Side-chain replacements in a nanobody against a peptidylprolyl isomerase

The site on this amniote peptidylprolyl isomerase poses a mixed chemical problem: a pocket of aromatic and aliphatic side chains lies among loops rich in lysine, aspartate and exposed backbone groups. A binder must cover nonpolar surface while compensating the polar groups it removes from water.

Target sequence: LEEFRLPKKLEGPPKYTKSVLKKGDKTNFPKKGDVVHCWYTGTLQDGTVFDTNIQTSAKKKKNAKPLSFKVGVGKVIRGWDEALLTMSKGEKARLEIEPEWAYGKKGQPDAKIPPNAKLTFEVELVDID

Starting nanobody (VHH) sequence: QVQLVESGGGLVQAGGSLRLSCAASGFDFSDAIMAWYRQAPGKQRELVAAITFSGRANYADFVKGRFTISRGNAKNTVYLQMNSLSVEDTAVYYCATSHVLSRGPDDKYWGQGTQVTVSS

Here is the predicted structure of the unmutated complex.
Amino acid sequence: LEEFRLPKKLEGPPKYTKSVLKKGDKTNFPKKGDVVHCWYTGTLQDGTVFDTNIQTSAKKKKNAKPLSFKVGVGKVIRGWDEALLTMSKGEKARLEIEPEWAYGKKGQPDAKIPPNAKLTFEVELVDID
Amino acid sequence: QVQLVESGGGLVQAGGSLRLSCAASGFDFSDAIMAWYRQAPGKQRELVAAITFSGRANYADFVKGRFTISRGNAKNTVYLQMNSLSVEDTAVYYCATSHVLSRGPDDKYWGQGTQVTVSS
């Protein structure tokens, strides 16, 4: 009785939202530690693209490859780690990530991301290893 | 062990050019953001240029089209071509790396730096 009355909130609500743009297979989801392979475009709230691995020219498409990383283990910003664990293979989604789960007060000057920036990503999960 | 080794610095007259190189080892270069920073005496270290693993380059405003960052993924090397150098470009230039989408400066690895001195 007393245990079920304890607060269950160990942390607040997620600091991102996800909108599905293209359904995945809904059966193959990554687990923490899996290597995922993604196409993405990241934008600031003013629409400025700060990074992308999507290539539009035929010459650059020849050399393009998905971003690969171990998910769920802190290799990337928290919003990505949390969101990718909810995506199935083939899924494309729009992520809106609050600064607390992105680059916070420090920002990311290498990509011209200012402090306290909310970030938008379109991410496609193409493969899971 | 992550290692970044800069080369190509030296003394150059104003208006001249230098090409800096940074050889990287001990991590997956193809998934890294590579950057050049500089620090002049008495000043804070400042970003000069960065290049994402996808090849998207980004430059500080003071560069004004004079420098070009590039990467040779087959050689695990990042370059900074510096043209039209002026005395204000005198600094130690540092190579830096972080993982793609990593969480800011605390996750960076730094080289030891290479001196660039521009004489008038």
């Amino acid at each position: 009785l007393e245990e079920f009355r304890l607060p269950k909130k160990l942390e607040g609500p997620p600091k991102y939202t996800k909108s599905v743009l293209k359904k995945g297979d809904k059966t193959n989801f990554p687990k923490k530690g899996d290597v995922v392979h993604c196409w993405y475009t990241g934008t600031l709230q003013d629409g400025t693209v700060f990074d992308t691995n999507i290539q539009t020219s035929a010459k650059k498409k020849k050399n393009a490859k998905p971003l690969s990383f171990k998910v769920g283990v802190g290799k990337v910003i928290r919003g990505w780690d949390e969101a990718l664990l909810t995506m199935s293979k083939g899924e494309k989604a729009r992520l809106e990530i609050e600064p607390e789960w992105a680059y916070g007060k420090k920002g990311q000057p290498d990509a011209k991301i200012p402090p306290n920036a909310k970030l938008t990503f379109e991410v496609e999960l193409v493969d899971i290893d | 062990q992550v290692q970044l080794v800069e080369s190509g610095g030296g003394l150059v007259q104003a208006g001249g050019s230098l090409r800096l190189s940074c050889a990287a080892s001990g991590f997956d270069f193809s998934d890294a953001i590579m950057a050049w920073y500089r620090q002049a005496p008495g000043k804070q270290r400042e970003l000069v240029a960065a290049i994402t693993f996808s090849g998207r380059a980004n430059y500080a405003d003071f560069v004004k089209g004079r420098f070009t960052i590039s990467r040779g993924n087959a050689k695990n090397t990042v370059y900074l071509q510096m043209n039209s150098l002026s005395v204000e470009d005198t600094a130690v230039y540092y190579c830096a790396t972080s993982h793609v989408l990593s969480r800011g400066p605390d996750d960076k690895y730094w080289g030891q730096g290479t001196q660039v001195t521009v004489s008038s």

All structures and binding outcomes here are computed, and none is measured. Numbering is sequential along each chain and follows no antibody scheme. Target residues are marked as such, and all others belong to the nanobody. Each step is compared with the parent sequence, the best design up to that point.

1. S54K replaces a CDR2 serine that hydrogen-bonds to the backbone of target T52 and rests against target N53. Taken alone, the variant is predicted to bind less tightly than the parent sequence and is dropped. No reliable bound arrangement emerges. Lysine is probably too long to reproduce the close approach of serine to the backbone.

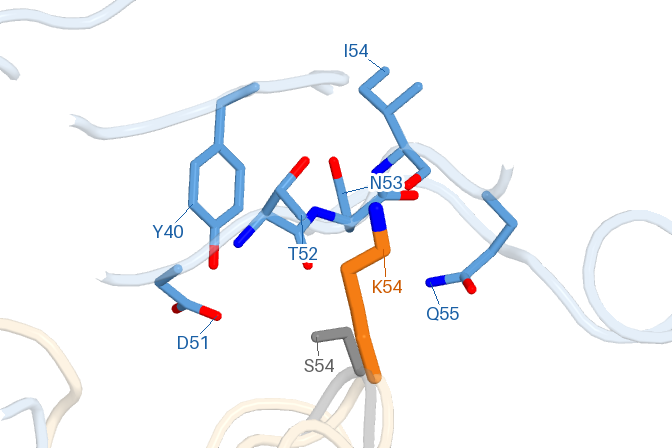
S54K laid onto the parent pose near target D51, T52 and N53, with the old side chain gray, the new one orange and target residues blue. Here and below, any dashes link polar atoms that lie close in one sampled model; the text follows the consensus of the predictions, so the two can differ.

2. H99D replaces a CDR3 histidine that only grazes target F69, K75 and V76. In the models, it appears to compromise binding, so histidine stays. The variant cannot be placed with confidence, but a carboxylate may be costly to desolvate beside phenylalanine and valine, even with a lysine nearby.

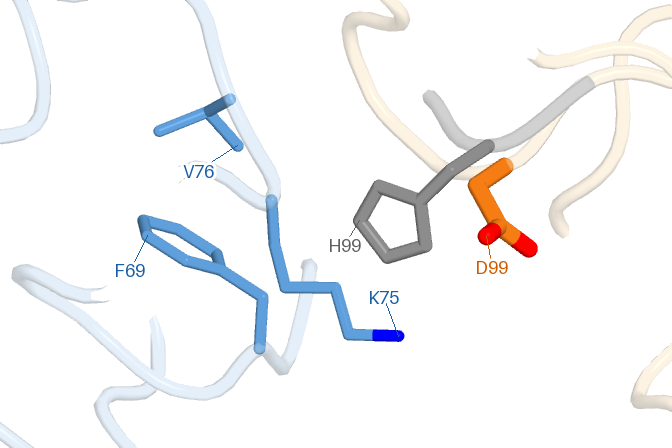
H99D beside target F69, K75 and V76.

3. S102E alters a CDR3 serine in marginal contact with target K75, I77, Y103 and Q108. Predicted affinity is lower than for the parent sequence, which is retained. The new contacts are uncertain. The pocket edge may lack room for a longer, charged side chain.

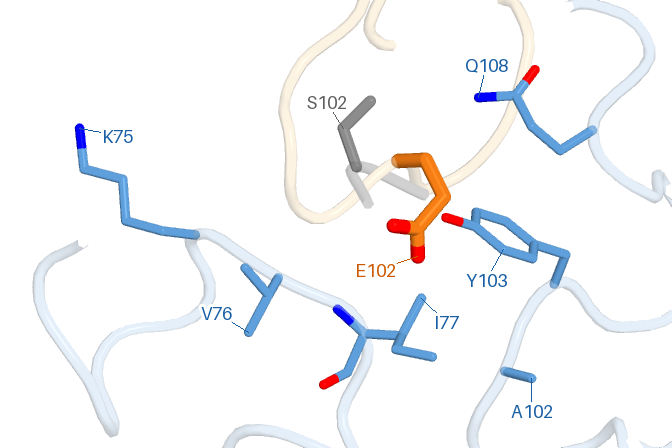
S102E laid onto the parent pose near target K75, I77, Y103 and Q108.

4. S30E/A50H/S98L spans all three CDRs. S30 hydrogen-bonds to target K65, A50 lies against target D110, and S98 brushes target Q108 and D110. The variant is expected to bind far less tightly and is set aside. It has no dependable pose. Crowding around target D110 by histidine and leucine is plausible, although no single replacement can be blamed.

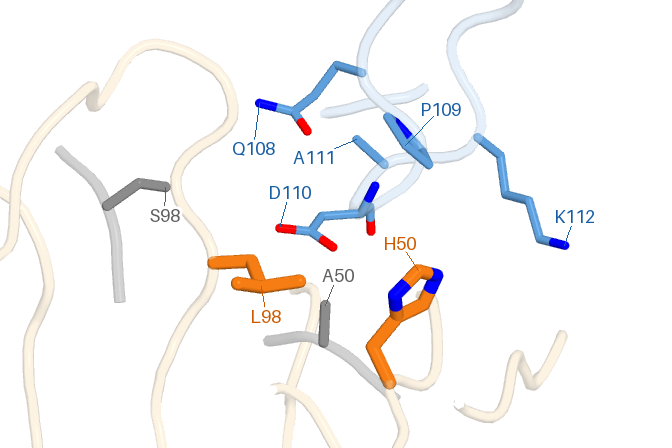
A50H and S98L beside target Q108, P109 and D110.

5. F53A removes a CDR2 ring that packs against target Y40, N53 and L67. In the calculation, it appears to boost binding, and the variant becomes the parent sequence. A53 makes no persistent target contact, so the contacts do not explain the gain. The ring may have hindered the seating of neighboring residues.

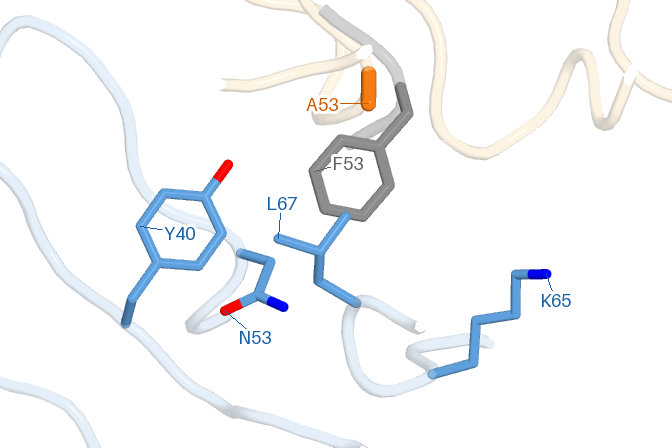
F53A beside target Y40, N53 and L67.

6. A35R replaces a CDR1 alanine that scarcely reaches target D110. Computed affinity is far lower than for the parent sequence, and alanine is kept. The complex is too uncertain to assign contacts. Although arginine could in principle pair with the aspartate, its bulk probably does not fit here.

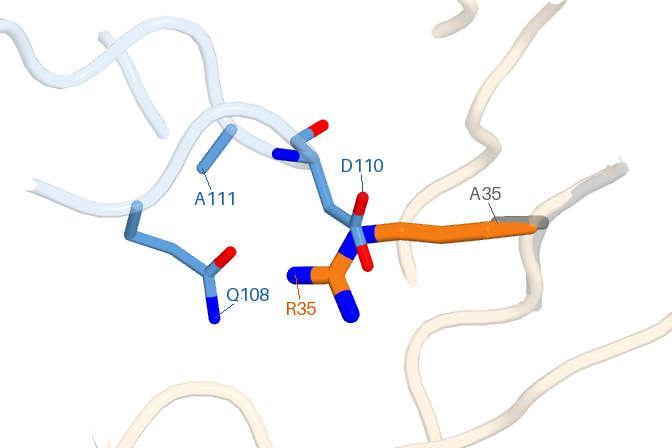
A35R laid onto the parent pose near target Q108, D110 and A111.

7. V100Y replaces a CDR3 valine that rests on target L67. On its own, the replacement is predicted to weaken binding and is not carried forward. Y100 packs against target Y40, D51 and L67 and hydrogen-bonds to target D51. These added contacts do not account for the loss, which may reflect strain in accommodating the ring.

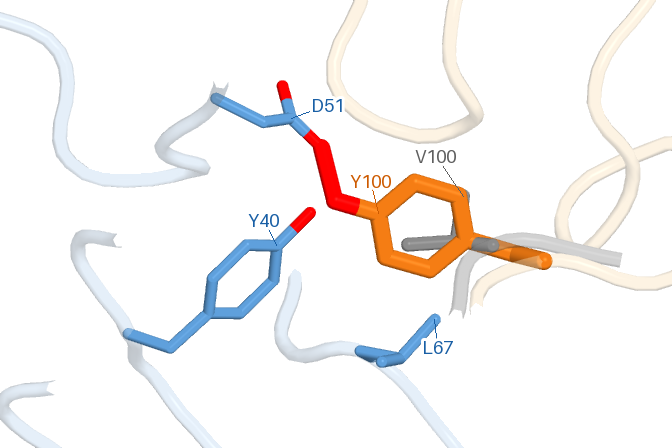
V100Y beside target Y40, D51 and L67.

8. V100E/L101W/P105Y remodels CDR3. V100 touches target L67, and P105 touches target K106. L101 sits among target V76, W80 and F121, with a backbone hydrogen bond to the backbone of target I77. Modelled binding appears severely compromised, and the parent sequence stands. No trustworthy pose results. Tryptophan may overfill the pocket and glutamate may repel target D51, but the effects are not separated.

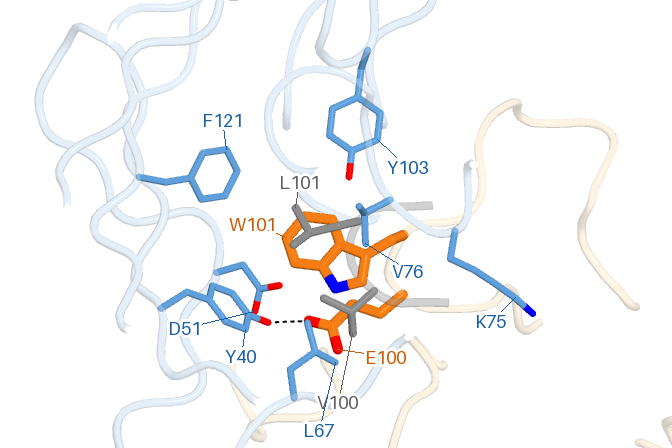
L101W and V100E among target D51, L67, V76 and F121.

9. A35K places lysine at the CDR1 alanine bordering target D110. Predicted affinity is far lower, and the variant is discarded. Its binding geometry is unresolved. Together with A35R, this suggests that a nearby opposite charge cannot compensate for a long side chain in a confined space.

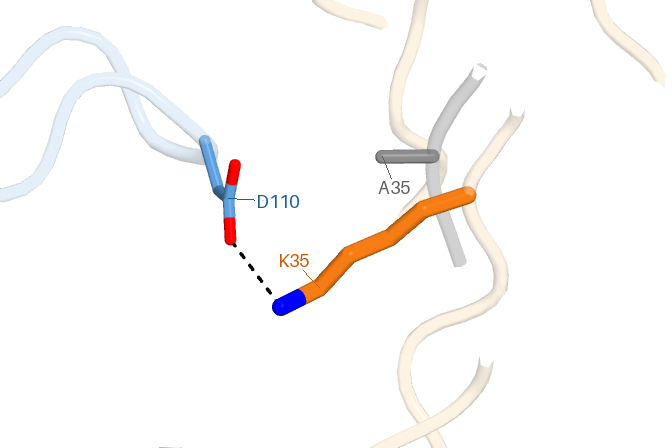
A35K beside target D110.

10. R56M replaces a CDR2 arginine that hydrogen-bonds to the backbone of target V49 and lies against target F50. By prediction, the variant may well bind about as tightly as the parent sequence, which stays unchanged. M56 packs along target V49, F50 and D51, and this broader packing perhaps offsets the lost hydrogen bond.

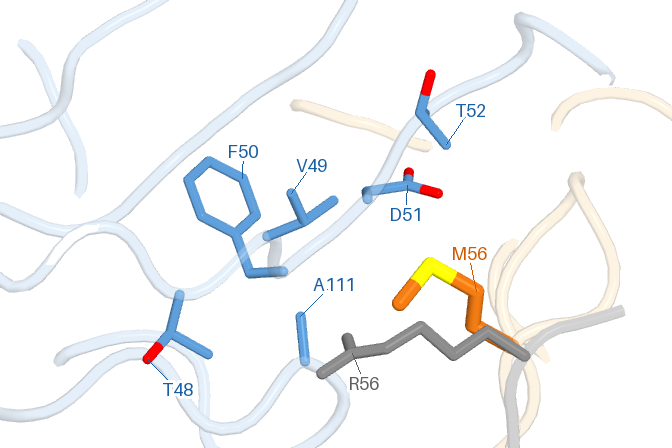
R56M beside target V49, F50 and D51.

11. D31N converts a CDR1 carboxylate lying against target L67 into an amide. In the models, it appears to boost binding greatly, and it joins F53A in the parent sequence. N31 keeps the packing and hydrogen-bonds to target N53 and the backbone of target K65 and P66. The likely reason is that asparagine, unlike charged aspartate, can donate hydrogen bonds to carbonyls, while occupying nearly the same space. Elsewhere, the backbones of A53 and S54 gain hydrogen bonds to target D51, and nanobody T52 meets target A111. R56 loses its bond to target V49, and V100 leaves target L67.

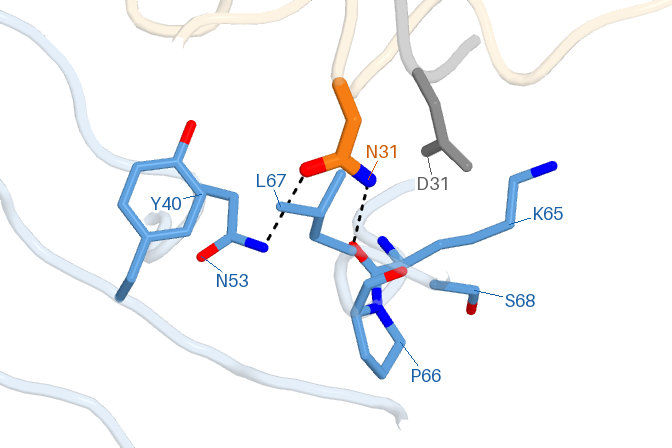
D31N beside target N53, K65, P66 and L67.

12. T52N/N58S/L101Y alters CDR2 and CDR3. Nanobody T52 hydrogen-bonds to target D51 and packs against target D51 and A111. N58 bonds to the backbone of target D110 and touches target K112, while L101 contacts target L67, V76, I77, W80 and F121. Computed affinity is far lower, and none of the replacements is kept. N52 bonds to target D51 and the backbone of target F50, but S58 lacks the bond to target D110, and S54 loses its bonds to target D51. Y101 keeps the backbone pairing with target I77 but no longer packs against target I77 or F121. A hydroxyl-bearing ring may suit this pocket poorly, though its share of the loss is unknown.

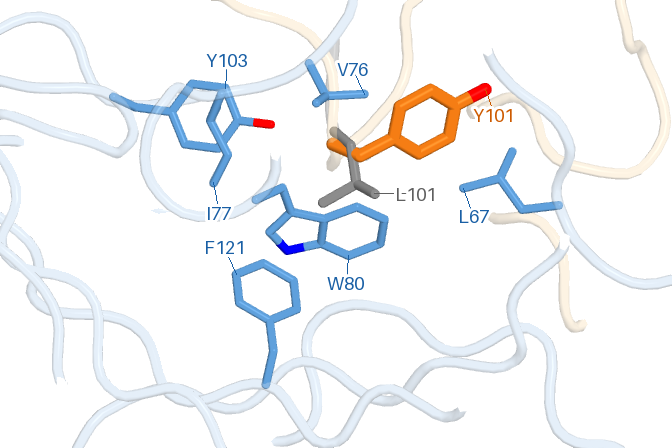
L101Y among target V76, I77, W80 and F121.

13. T52V/V100I/G104D also alters CDR2 and CDR3. Nanobody T52 bonds to target D51 and touches target A111, V100 now lies against target Y40, F50 and D51, and G104 grazes target Y103. Taken together, the replacements are predicted to tighten binding, and all enter the parent sequence. V52 preserves the packing without the hydrogen bond. I100 covers target F50 and D51 and retains a backbone hydrogen bond to target Y103, while D104 forms a salt bridge with target K106. S54 gains a backbone pairing with target T52 but loses a bond to target D51, and I33 shifts from target D110 to target Q108. Both the charge pair and the added nonpolar surface may help, but neither is tested alone.

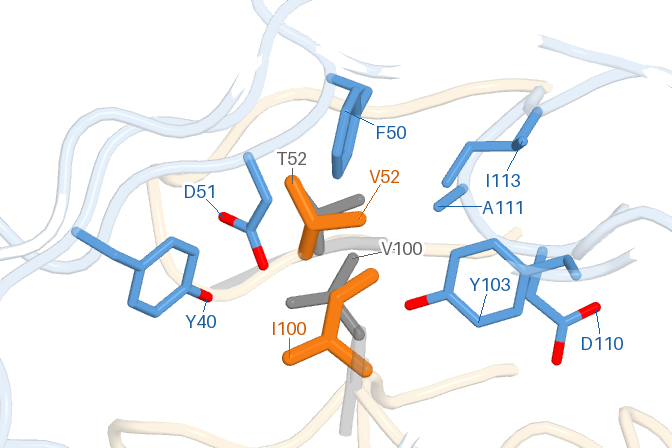
V100I and T52V beside target F50, D51, Y103 and A111.

14. S30V/A32S/V52L alters CDR1 and CDR2. S30 lightly touches target N63 and K65, A32 has no lasting target contact, and V52 rests on target D51 and A111. In the calculation, the combination appears to compromise binding and is dropped. V30 packs against target K65, S32 remains unengaged, and L52 keeps the partners of valine. D28 loses its packing against target K65, I33 leaves target Q108 for target D110, and R56 trades a backbone partner, target A111, for target V49. S54 regains a bond to target D51. These mixed changes give no clear cause.

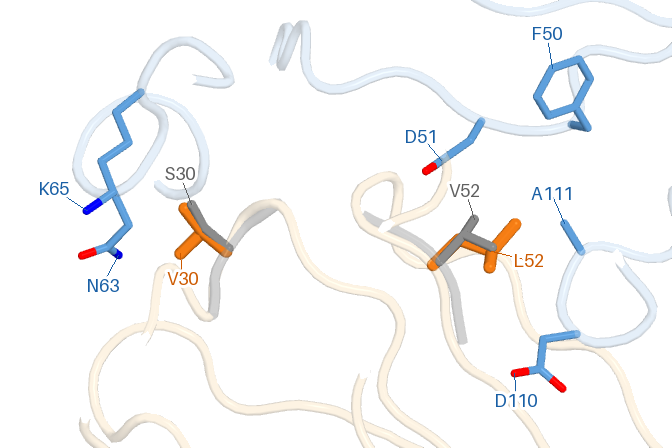
V52L and S30V beside target D51, N63, K65 and A111.

15. A50Y/I100Y/D104W introduces aromatic rings where A50 meets target D110, I100 covers target F50 and D51, and D104 pairs with target K106. Predicted affinity is far lower than for the parent sequence, which is retained. No convincing complex is obtained. Tryptophan cannot form the salt bridge, and tyrosine at position 100 is also unfavorable in step 7, so lost charge pairing and crowding may both contribute.

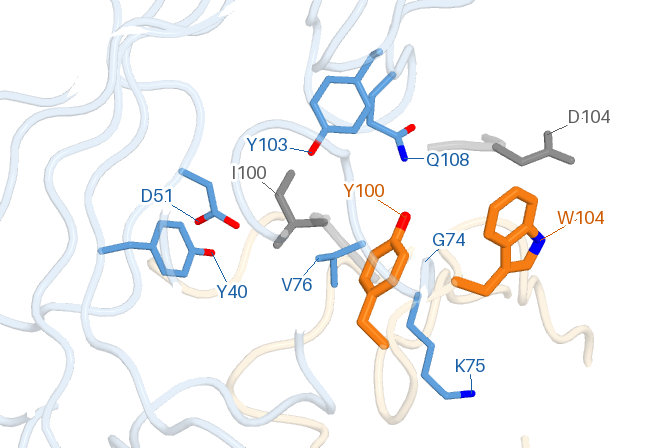
I100Y and D104W laid onto the parent pose near target Y40, D51, K75 and Y103.

The best design overall is the variant from step 13, which carries D31N/T52V/F53A/V100I/G104D relative to the start. It is predicted to bind far better than the starting nanobody, and its interface is modelled with confidence.

Final sequence: QVQLVESGGGLVQAGGSLRLSCAASGFDFSNAIMAWYRQAPGKQRELVAAIVASGRANYADFVKGRFTISRGNAKNTVYLQMNSLSVEDTAVYYCATSHILSRDPDDKYWGQGTQVTVSS

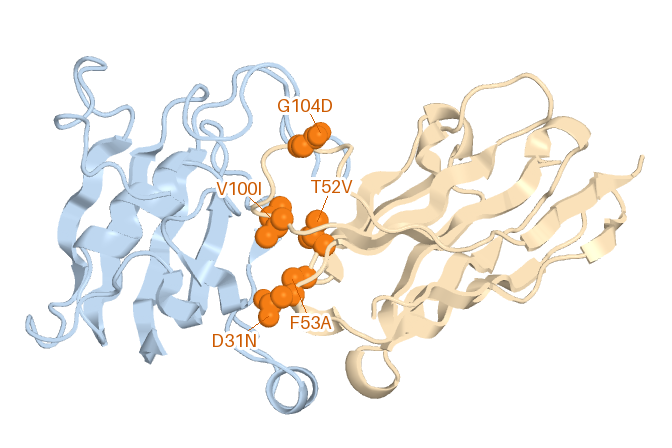
The whole final complex, with the target pale blue, the nanobody pale orange and side chains that differ from the start as orange spheres.

Against this target, the predictions favor aliphatic side chains at the pocket and compact polar groups around it. Leucine at position 101 occupies the hollow lined by target L67, V76, I77, W80 and F121, with isoleucine or valine beside it at position 100. Position 31 favors a neutral amide that can bond to target N53 and the backbone of target K65 and P66. In CDR2, small residues at positions 52 to 54 fit against target D51 and T52, and N58 bonds to the backbone of target D110. At the rim, D28 pairs with target K65, D104 and D106 with target K106, and K108 with target D110, which also hydrogen-bonds to framework Y37, although none of these rim contacts is tested in isolation. Position 56 accepts arginine or methionine.

The predictions disfavor long cationic side chains at positions 35 and 54, acidic ones at 99 and 102, phenylalanine at 53 and tyrosine at 100. Rings at 50 and 101 are also suspect, though they occur only in combined replacements. Neither additional contacts nor a nearby opposite charge is enough to ensure better predicted binding.